# Designing a minibinder for PhnH

The target is the phosphonate C-P lyase system protein PhnH from Pseudomonadota.

Target sequence: MTFLTVWQAHTQQRLFRRLLDAFAYPGRLFDAADSGTNARLAILATLLDAEVDLADPHELVTHEDWLRLMAAVAAPEQARFVVADAARAPDFTPAFGSLESPEFGATLVLEVQQLGAGTPLLLTGPGIASQTRLAVQGLHPAWIEQRAVWVSAYPLGVDIILCDATHFAALPRTTHIVWEDR

Starting binder: MSKFDYLFSEGFLDRDIKKLNKIIGVLTSEDSSEEEKRFAEEMLPILVEAIKELIEEIKEEEEQ

Co-folded model of the target and the binder:
Amino acid sequence: MTFLTVWQAHTQQRLFRRLLDAFAYPGRLFDAADSGTNARLAILATLLDAEVDLADPHELVTHEDWLRLMAAVAAPEQARFVVADAARAPDFTPAFGSLESPEFGATLVLEVQQLGAGTPLLLTGPGIASQTRLAVQGLHPAWIEQRAVWVSAYPLGVDIILCDATHFAALPRTTHIVWEDR
Amino acid sequence: MSKFDYLFSEGFLDRDIKKLNKIIGVLTSEDSSEEEKRFAEEMLPILVEAIKELIEEIKEEEEQ
């Protein structure tokens, strides 16, 4: 598998179907390893187009990949997509959209150390029959605390995609999240 | 999933045509750096192949 795989049409279409499924089934893990690159770039390459802006406040995206993505640069307070290191506490307030266009709320691609290991989150809401567990390692607790505020005025809010090197899971703004043992 | 509800093959085709136009702009501009041109040249054949695949998939969907 080569770095070119992630840019192929069939690769991105396959990843897009998995991303749609991730939002339909919050907390379920989906594989990105067949993309030929890390999940962070696989998600961005699939979801960004030339007119959508990206904020990268933690410099996770290399200069070379910026050139390949061709995304517009924006500040994290205004960007439609923000990619960030989840081990660091959030130091920005993302865009929440508007009542007329709640879909303009940011999508946060948060890179964690590992999905499927570490501290469990308990998830409820649409797409979850009763409750589900999502174990995560390397997610600073302030992300969950701040998210609760950011999504508090539905339909405004943000959507989160958590990823590690090989997998991802989505946390739509409609998902209720608590740490296990609460 | 509000921002992810675009058409499958047709949405990707439209996006990749826009990227192709941007690549052509980089390759034809005197303001582009040598590095920008090098990466645009690298991506051009990849994007052309992606567009061909998307056109073929749209044709197959219409035959179904």
């Amino acid at each position: 598998m080569t770095f070119l795989t992630v840019w192929q049409a069939h690769t991105q279409q396959r990843l897009f179907r998995r991303l749609l499924d991730a939002f339909a089934y919050p907390g379920r893990l989906f594989d990105a390893a067949d993309s030929g690159t890390n999940a962070r770039l696989a998600i961005l390459a699939t979801l960004l187009d030339a007119e959508v802006d990206l904020a990268d406040p933690h410099e996770l995206v290399t200069h070379e990949d910026w050139l390949r993505l061709m995304a517009a640069v924006a500040a994290p307070e205004q960007a439609r997509f923000v990619v960030a290191d989840a081990a660091r506490a959030p130091d920005f307030t993302p865009a929440f959209g508007s009542l007329e266009s709640p879909e303009f709320g940011a999508t946060l691609v948060l890179e964690v150390q590992q999905l499927g290991a570490g501290t469990p989150l308990l998830l409820t809401g649409p797409g979850i029959a009763s409750q589900t567990r999502l174990a995560v390692q390397g997610l600073h607790p302030a992300w969950i605390e701040q998210r609760a505020v950011w999504v508090s005025a539905y339909p405004l809010g943000v959507d989160i995609i958590l990823c590690d090197a090989t997998h991802f899971a989505a946390l739509p703004r409609t998902t209720h999240i608590v740490w296990e043992d609460r | 999933m509000s921002k992810f509800d675009y058409l499958f093959s047709e949405g990707f085709l439209d996006r990749d045509i826009k990227k192709l136009n941007k690549i052509i702009g980089v390759l034809t501009s005197e303001d582009s750096s040598e590095e920008e041109k090098r990466f645009a040249e690298e991506m051009l054949p990849i994007l052309v192949e992606a567009i061909k695949e998307l056109i073929e998939e749209i044709k197959e969907e219409e035959e179904q």

Every structure and outcome here is a computed prediction, not a measurement.

## 1. Arg15→His

Will the target be bound less tightly after Arg15→His in the binder's first helix?

Result: Yes, binding is predicted to loosen. Arg15 hydrogen-bonds to the target's Gln12 and the backbone of Ala45, Thr46 and Leu48. Histidine keeps only the Leu48 bond and adds one to Asp49, probably lacking the reach to span this site. The starting design remains the current lead.

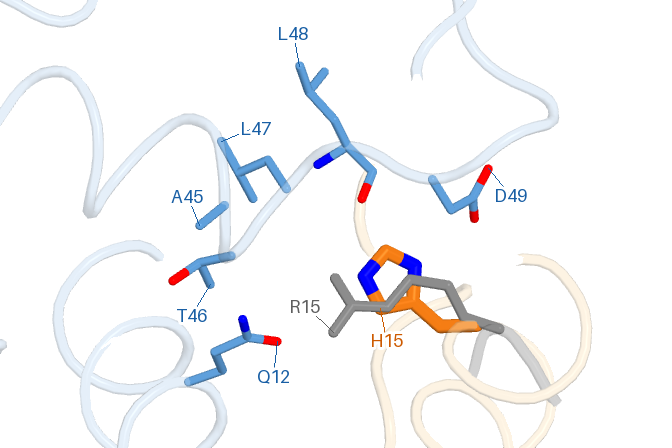
Arg15→His beside target Gln12 and Ala45 through Asp49, with the old side chain gray, the new one orange and target residues blue. Only one of the repeated predictions is pictured each time, with dashes for its possible hydrogen bonds; the text goes by what most predictions agree on, which may be fewer bonds.

## 2. Ile46→Thr + Glu53→Arg

Does Ile46→Thr + Glu53→Arg, in the second helix, bring stronger binding than the current lead's?

Result: No, predicted binding weakens sharply, and the candidate cannot be placed reliably. In the lead, Ile46 rests against target Leu4 and Trp7, while Glu53 touches Ala9 and hydrogen-bonds to His10. Either lost hydrophobic cover or the reversed charge could be responsible.

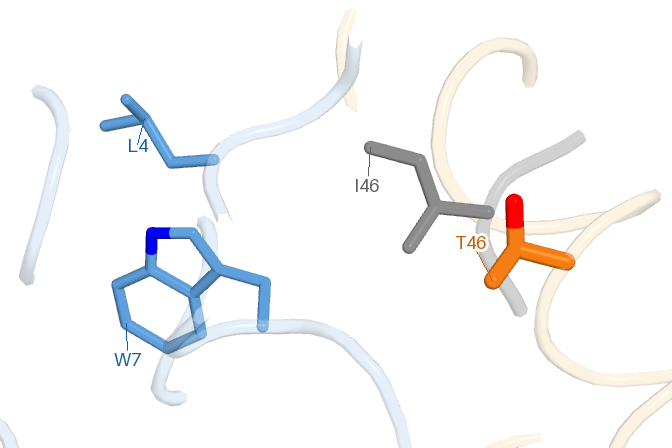
Ile46→Thr with target Leu4 and Trp7.

## 3. Lys22→Leu

What does Lys22→Leu, in the first helix, do to binding?

Result: It weakens predicted binding. Lysine lies against target Met70 and hydrogen-bonds to its backbone. Leucine, whose side chain cannot donate that bond, touches Ala50 instead. Binder Glu42 also loses contact with target Phe3.

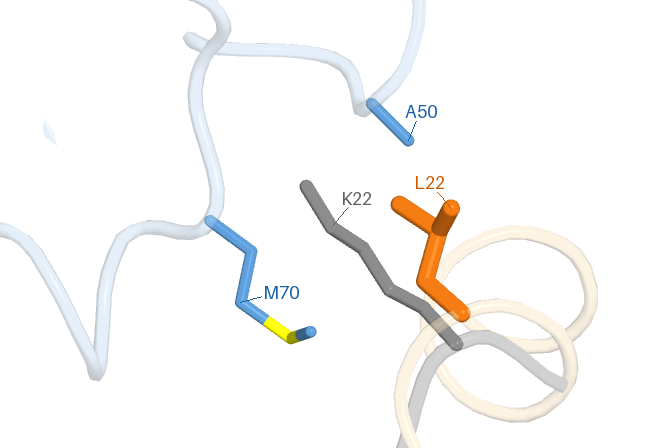
Lys22→Leu with target Ala50 and Met70.

## 4. Arg15→Leu + Glu42→Trp

Will the target be held less tightly after Arg15→Leu + Glu42→Trp?

Result: Yes, far less tightly in the prediction, with no dependable binding arrangement. Leucine cannot supply Arg15's hydrogen bonds, and tryptophan cannot replace the second-helix salt bridge from Glu42 to target Arg68. Both losses may contribute.

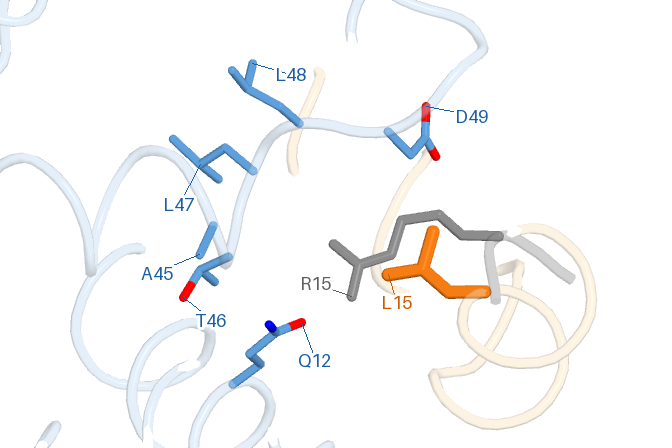
Arg15→Leu with target Gln12 and Ala45 through Asp49.

## 5. Phe8→Ile + Glu53→Val

Does Phe8→Ile + Glu53→Val, one mutation in each helix, produce stronger binding?

Result: Yes, much stronger binding is predicted. Where Phe8 touches only target Phe16, isoleucine fits against Gln13, Phe16 and Arg17. Val53 keeps the contact with target Ala9 and trades glutamate's hydrogen bond to His10 for packing.

Elsewhere, binder Phe4 meets target Leu20, Asp5 forms a salt bridge with Arg17, and Glu57 bonds to His10, while binder Lys3 gives up its hydrogen bonds and its proximity to like-charged target Arg173. The compact branched side chains may let the helices settle better, though neither can be credited alone. This candidate becomes the current lead.

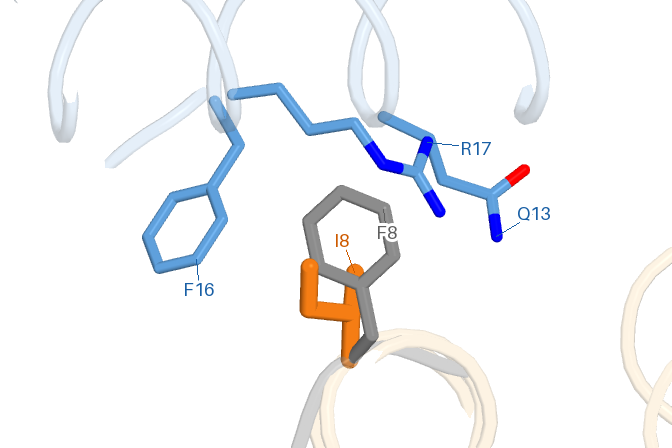
Phe8→Ile with target Gln13, Phe16 and Arg17.

## 6. Lys18→Ala + Glu35→Asn

What does Lys18→Ala + Glu35→Asn do to binding?

Result: It greatly weakens predicted binding and leaves the binder's position uncertain. In the lead, first-helix Lys18 only grazes target Asp49 and Ala50, whereas second-helix Glu35 hydrogen-bonds to His63 and touches Leu67. Shorter, neutral asparagine might miss His63, but the two effects cannot be separated.

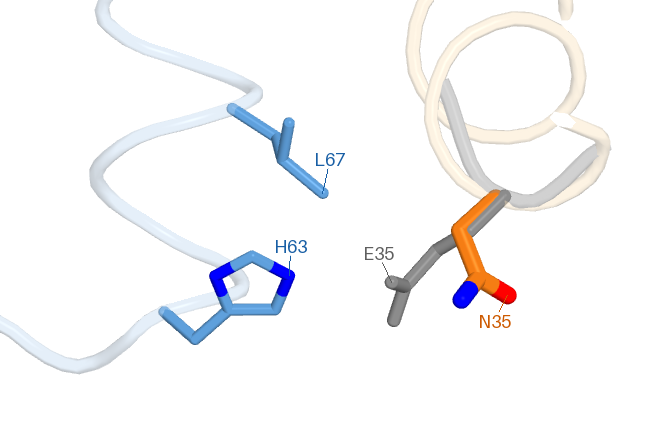
Glu35→Asn, overlaid on the earlier design's pose, with target His63 and Leu67.

## 7. Asp5→Tyr + Met43→Glu

Will the grip on the target be looser after Asp5→Tyr + Met43→Glu?

Result: Yes, a far looser grip is predicted, with no trustworthy placement. Tyrosine removes the charge that pairs Asp5 with target Arg17. Glutamate introduces one where second-helix Met43 lies against target Trp7 and Arg68, a spot that may prefer a nonpolar side chain.

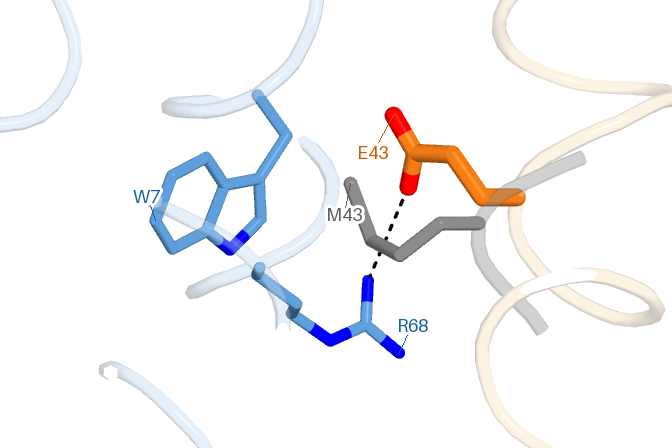
Met43→Glu with target Trp7 and Arg68.

## 8. Phe12→His + Met43→Asp

Does Phe12→His + Met43→Asp give stronger binding than the current lead's?

Result: No, computed binding falls steeply and no convincing complex emerges. First-helix Phe12 nestles against target Gln12, Gln13 and Phe16. Both mutations make a hydrophobic contact more polar, and burying polar groups without good partners is usually costly.

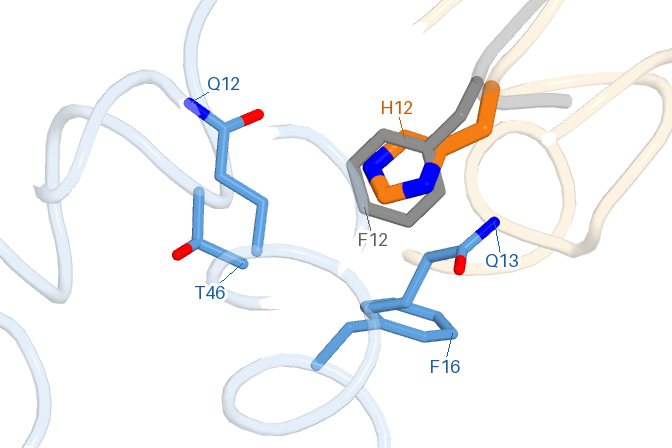
Phe12→His with target Gln12, Gln13, Phe16 and Thr46.

## 9. Phe12→Arg + Glu36→Lys

What does Phe12→Arg + Glu36→Lys do to binding?

Result: It weakens predicted binding substantially. Arg12 still touches target Phe16 and hydrogen-bonds to Gln12, but leaves Gln13. Binder Ile8, Ser9 and Leu54 also lose contacts. Second-helix position 36 merely brushes target Leu67 either way, so the lost ring is the likelier cause, although the charge reversal may matter.

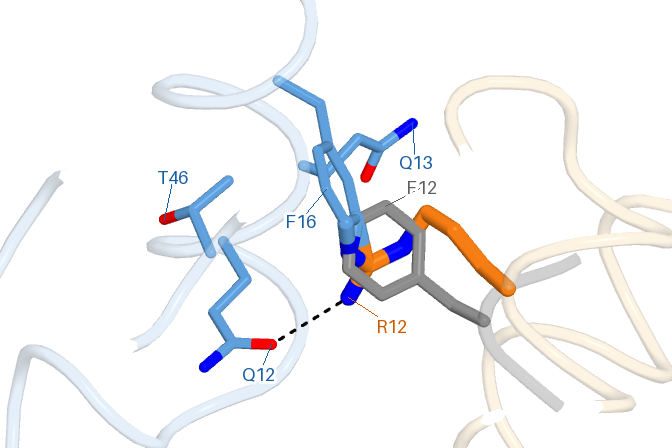
Phe12→Arg with target Gln12, Gln13, Phe16 and Thr46.

## 10. Arg15→His

Will the target be bound less tightly if Arg15→His is made in the current lead?

Result: Yes, much less tightly, according to the prediction. Histidine touches target Leu48 and Asp49 but again loses the bonds to Gln12, Ala45 and Thr46, this time without gaining one to Asp49. Arginine's long, multi-donor side chain appears important in both backgrounds.

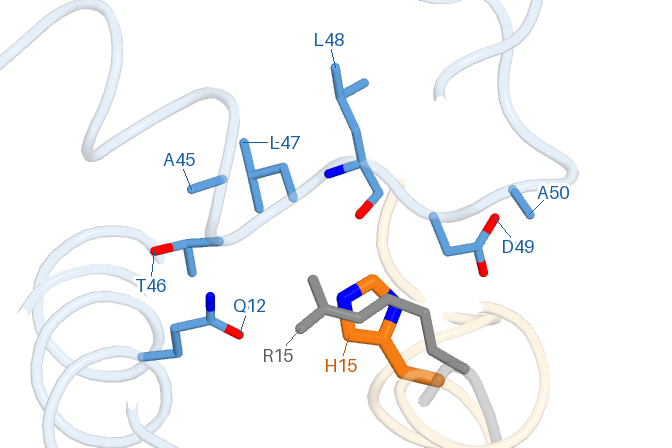
Arg15→His with target Gln12 and Ala45 through Ala50.

## 11. Phe12→Thr

Does Phe12→Thr bring about stronger binding?

Result: No, predicted binding is far weaker. Small threonine touches target Gln13 but loses Gln12 and Phe16. Binder Ile8, Arg15 and Lys18 pick up contacts, yet Arg15 loses its bonds to target Gln12, Ala45 and Leu48. The phenyl ring may therefore help position its neighbor as well as fill space.

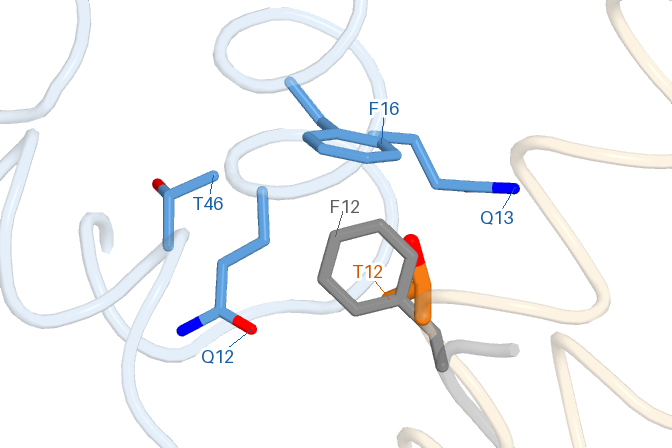
Phe12→Thr with target Gln12, Gln13, Phe16 and Thr46.

## 12. Ala50→Gln

What does the binder's second-helix mutation Ala50→Gln do to binding?

Result: It sharply weakens modelled binding. Alanine sits against target Ala9. Glutamine keeps that contact, adds Gln8 and bonds to Trp7's backbone, but binder Val53 loses its packing and Arg15 its bond to target Leu48. The larger side chain probably wedges the surfaces apart.

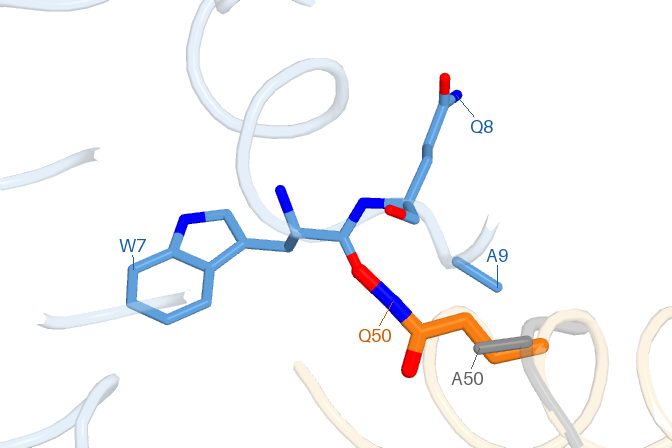
Ala50→Gln with target Trp7, Gln8 and Ala9.

## 13. Phe12→Tyr + Glu57→Asp

Will the target be held less tightly after Phe12→Tyr + Glu57→Asp?

Result: Yes, a weaker hold is expected. Tyrosine preserves phenylalanine's contacts and adds a bond to the backbone of target Thr46. In the second helix, shorter Asp57 keeps glutamate's bond to target His10 but not to Gln13. Binder Lys22 also stops packing against target Met70. The pair leaves the cause unresolved.

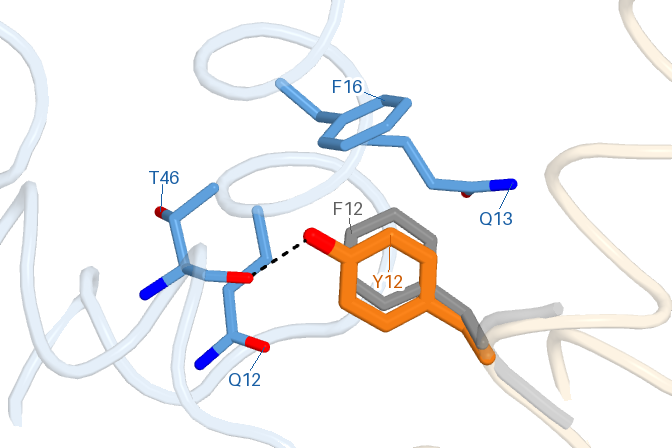
Phe12→Tyr with target Gln12, Gln13, Phe16 and Thr46.

## 14. Ile8→Trp

Does Ile8→Trp yield stronger binding than the current lead's?

Result: No, predicted binding weakens. Tryptophan keeps target Phe16 and reaches Leu20, but abandons Gln13 and Arg17. Together with the original phenylalanine, this suggests that a large ring fits here less well than a compact branched chain.

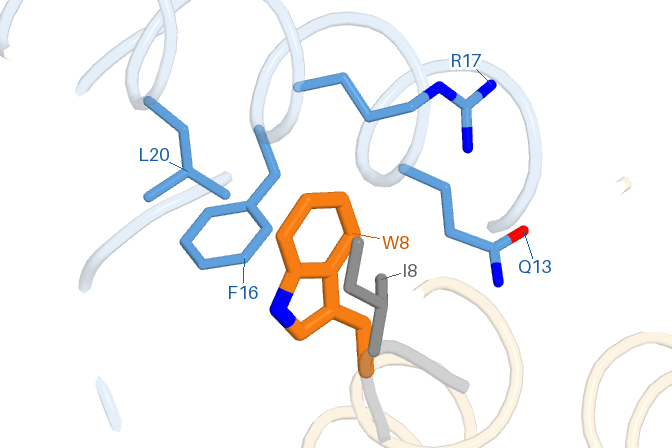
Ile8→Trp with target Gln13, Phe16, Arg17 and Leu20.

## 15. Asp5→Met

What does Asp5→Met, in the first helix, do to binding?

Result: It greatly weakens computed binding. Methionine lies against target Arg17 but cannot form aspartate's salt bridge. The charge pairing seems worth much more than simple contact, which may also bear on the earlier tyrosine candidate.

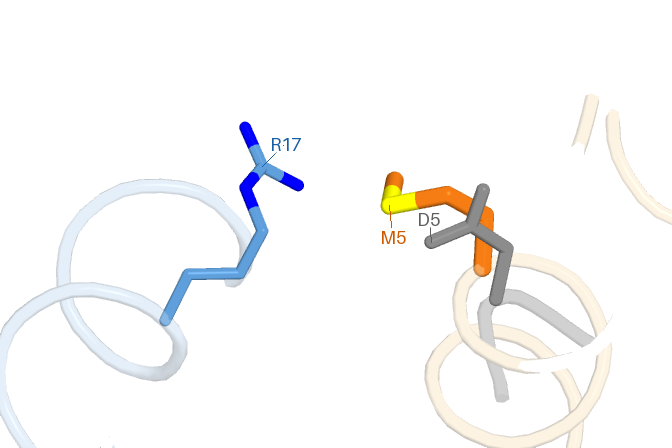
Asp5→Met with target Arg17.

## 16. Phe4→Met + Lys22→Ile

Will the target be bound less tightly after Phe4→Met + Lys22→Ile, both in the first helix?

Result: Yes, predicted binding loosens. Phe4 rests on target Leu20, which methionine scarcely reaches. Lys22 bonds to the backbone of target Ala50 and Met70, which isoleucine only skims. Either loss could explain the decline.

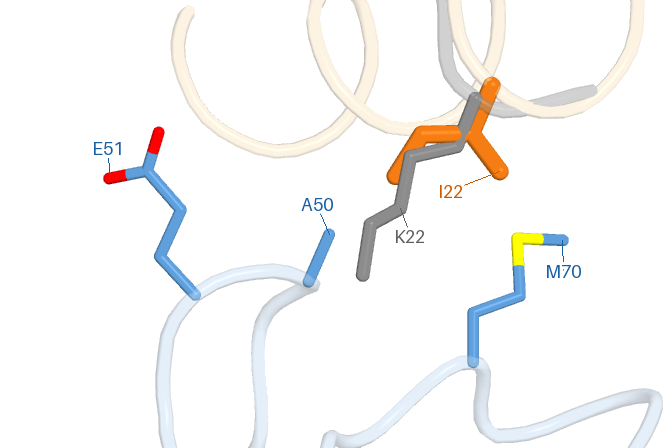
Lys22→Ile with target Ala50, Glu51 and Met70.

## 17. Phe12→Tyr

Does Phe12→Tyr on its own bring stronger binding?

Result: No, much weaker binding is predicted. Tyrosine again bonds to target Thr46 and touches Phe16, but loses Gln12 and Gln13. Binder Lys3 gains polar contacts, while Phe4, Asp5 and Ile8 lose target Leu20, Arg17 and Phe16, respectively. Accommodating the hydroxyl may shift the helix here. The contacts do not settle why the drop is smaller with Asp57 present.

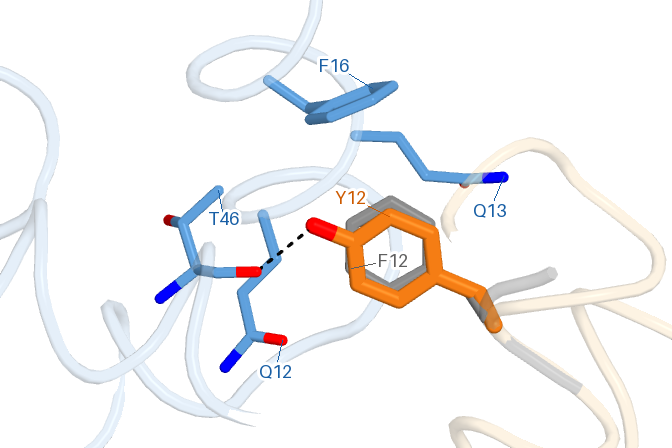
Phe12→Tyr with target Gln12, Gln13, Phe16 and Thr46.

## 18. Phe39→Ile

What does Phe39→Ile, in the second helix, do to binding?

Result: It strengthens predicted binding. Isoleucine retains phenylalanine's contacts with target Glu64, Leu67 and Arg68. Binder Glu36 now packs against Leu67, and binder Arg38 forms a salt bridge with Glu64, perhaps because the smaller side chain allows a closer approach. This candidate becomes the current lead.

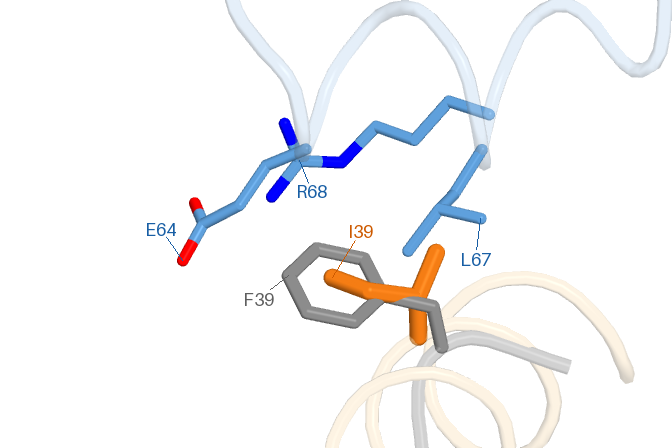
Phe39→Ile with target Glu64, Leu67 and Arg68.

## What this target wants from a binder

The best design carries Phe8→Ile + Glu53→Val + Phe39→Ile. It is predicted to bind far more strongly than the starting binder, with a confidently modelled interface.

Final binder: MSKFDYLISEGFLDRDIKKLNKIIGVLTSEDSSEEEKRIAEEMLPILVEAIKVLIEEIKEEEEQ

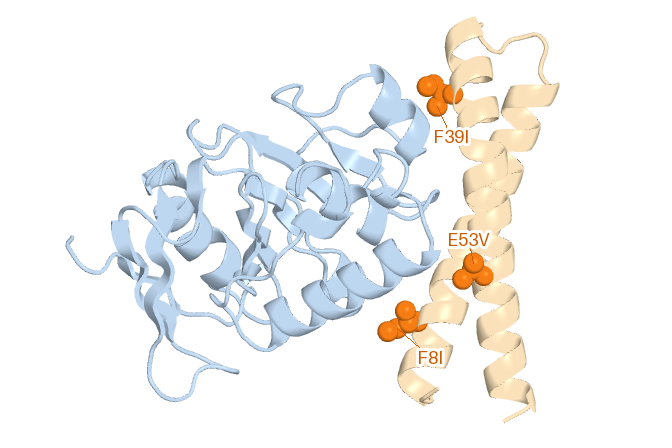
The whole final complex, with the target pale blue, the binder pale orange and side chains that differ from the start as orange spheres.

On the binder's first helix, the predictions favor Phe12 against target Gln12, Gln13 and Phe16, with compact Ile8 alongside. They also favor specific polar partners: Asp5 for target Arg17, Arg15 for Gln12 and the backbone of Ala45, Thr46 and Leu48, and Lys22 for the backbone near Ala50 and Met70.

On the second helix, they favor branched Ile39 against target Glu64, Leu67 and Arg68, and tiny Ala50 facing target Ala9. Hydrophobic Met43 and Ile46 over target Trp7, Val53 beside His10, and the polar contacts of Glu35, Glu42 and Glu57 also appear useful, though these positions change only in paired mutations.

The predictions argue against polar replacements for Phe12, large rings at position 8, extra bulk at 50, and removing the charged side chains at 5, 15 or 22. A new hydrogen bond is a poor bargain when it unseats the surrounding contacts.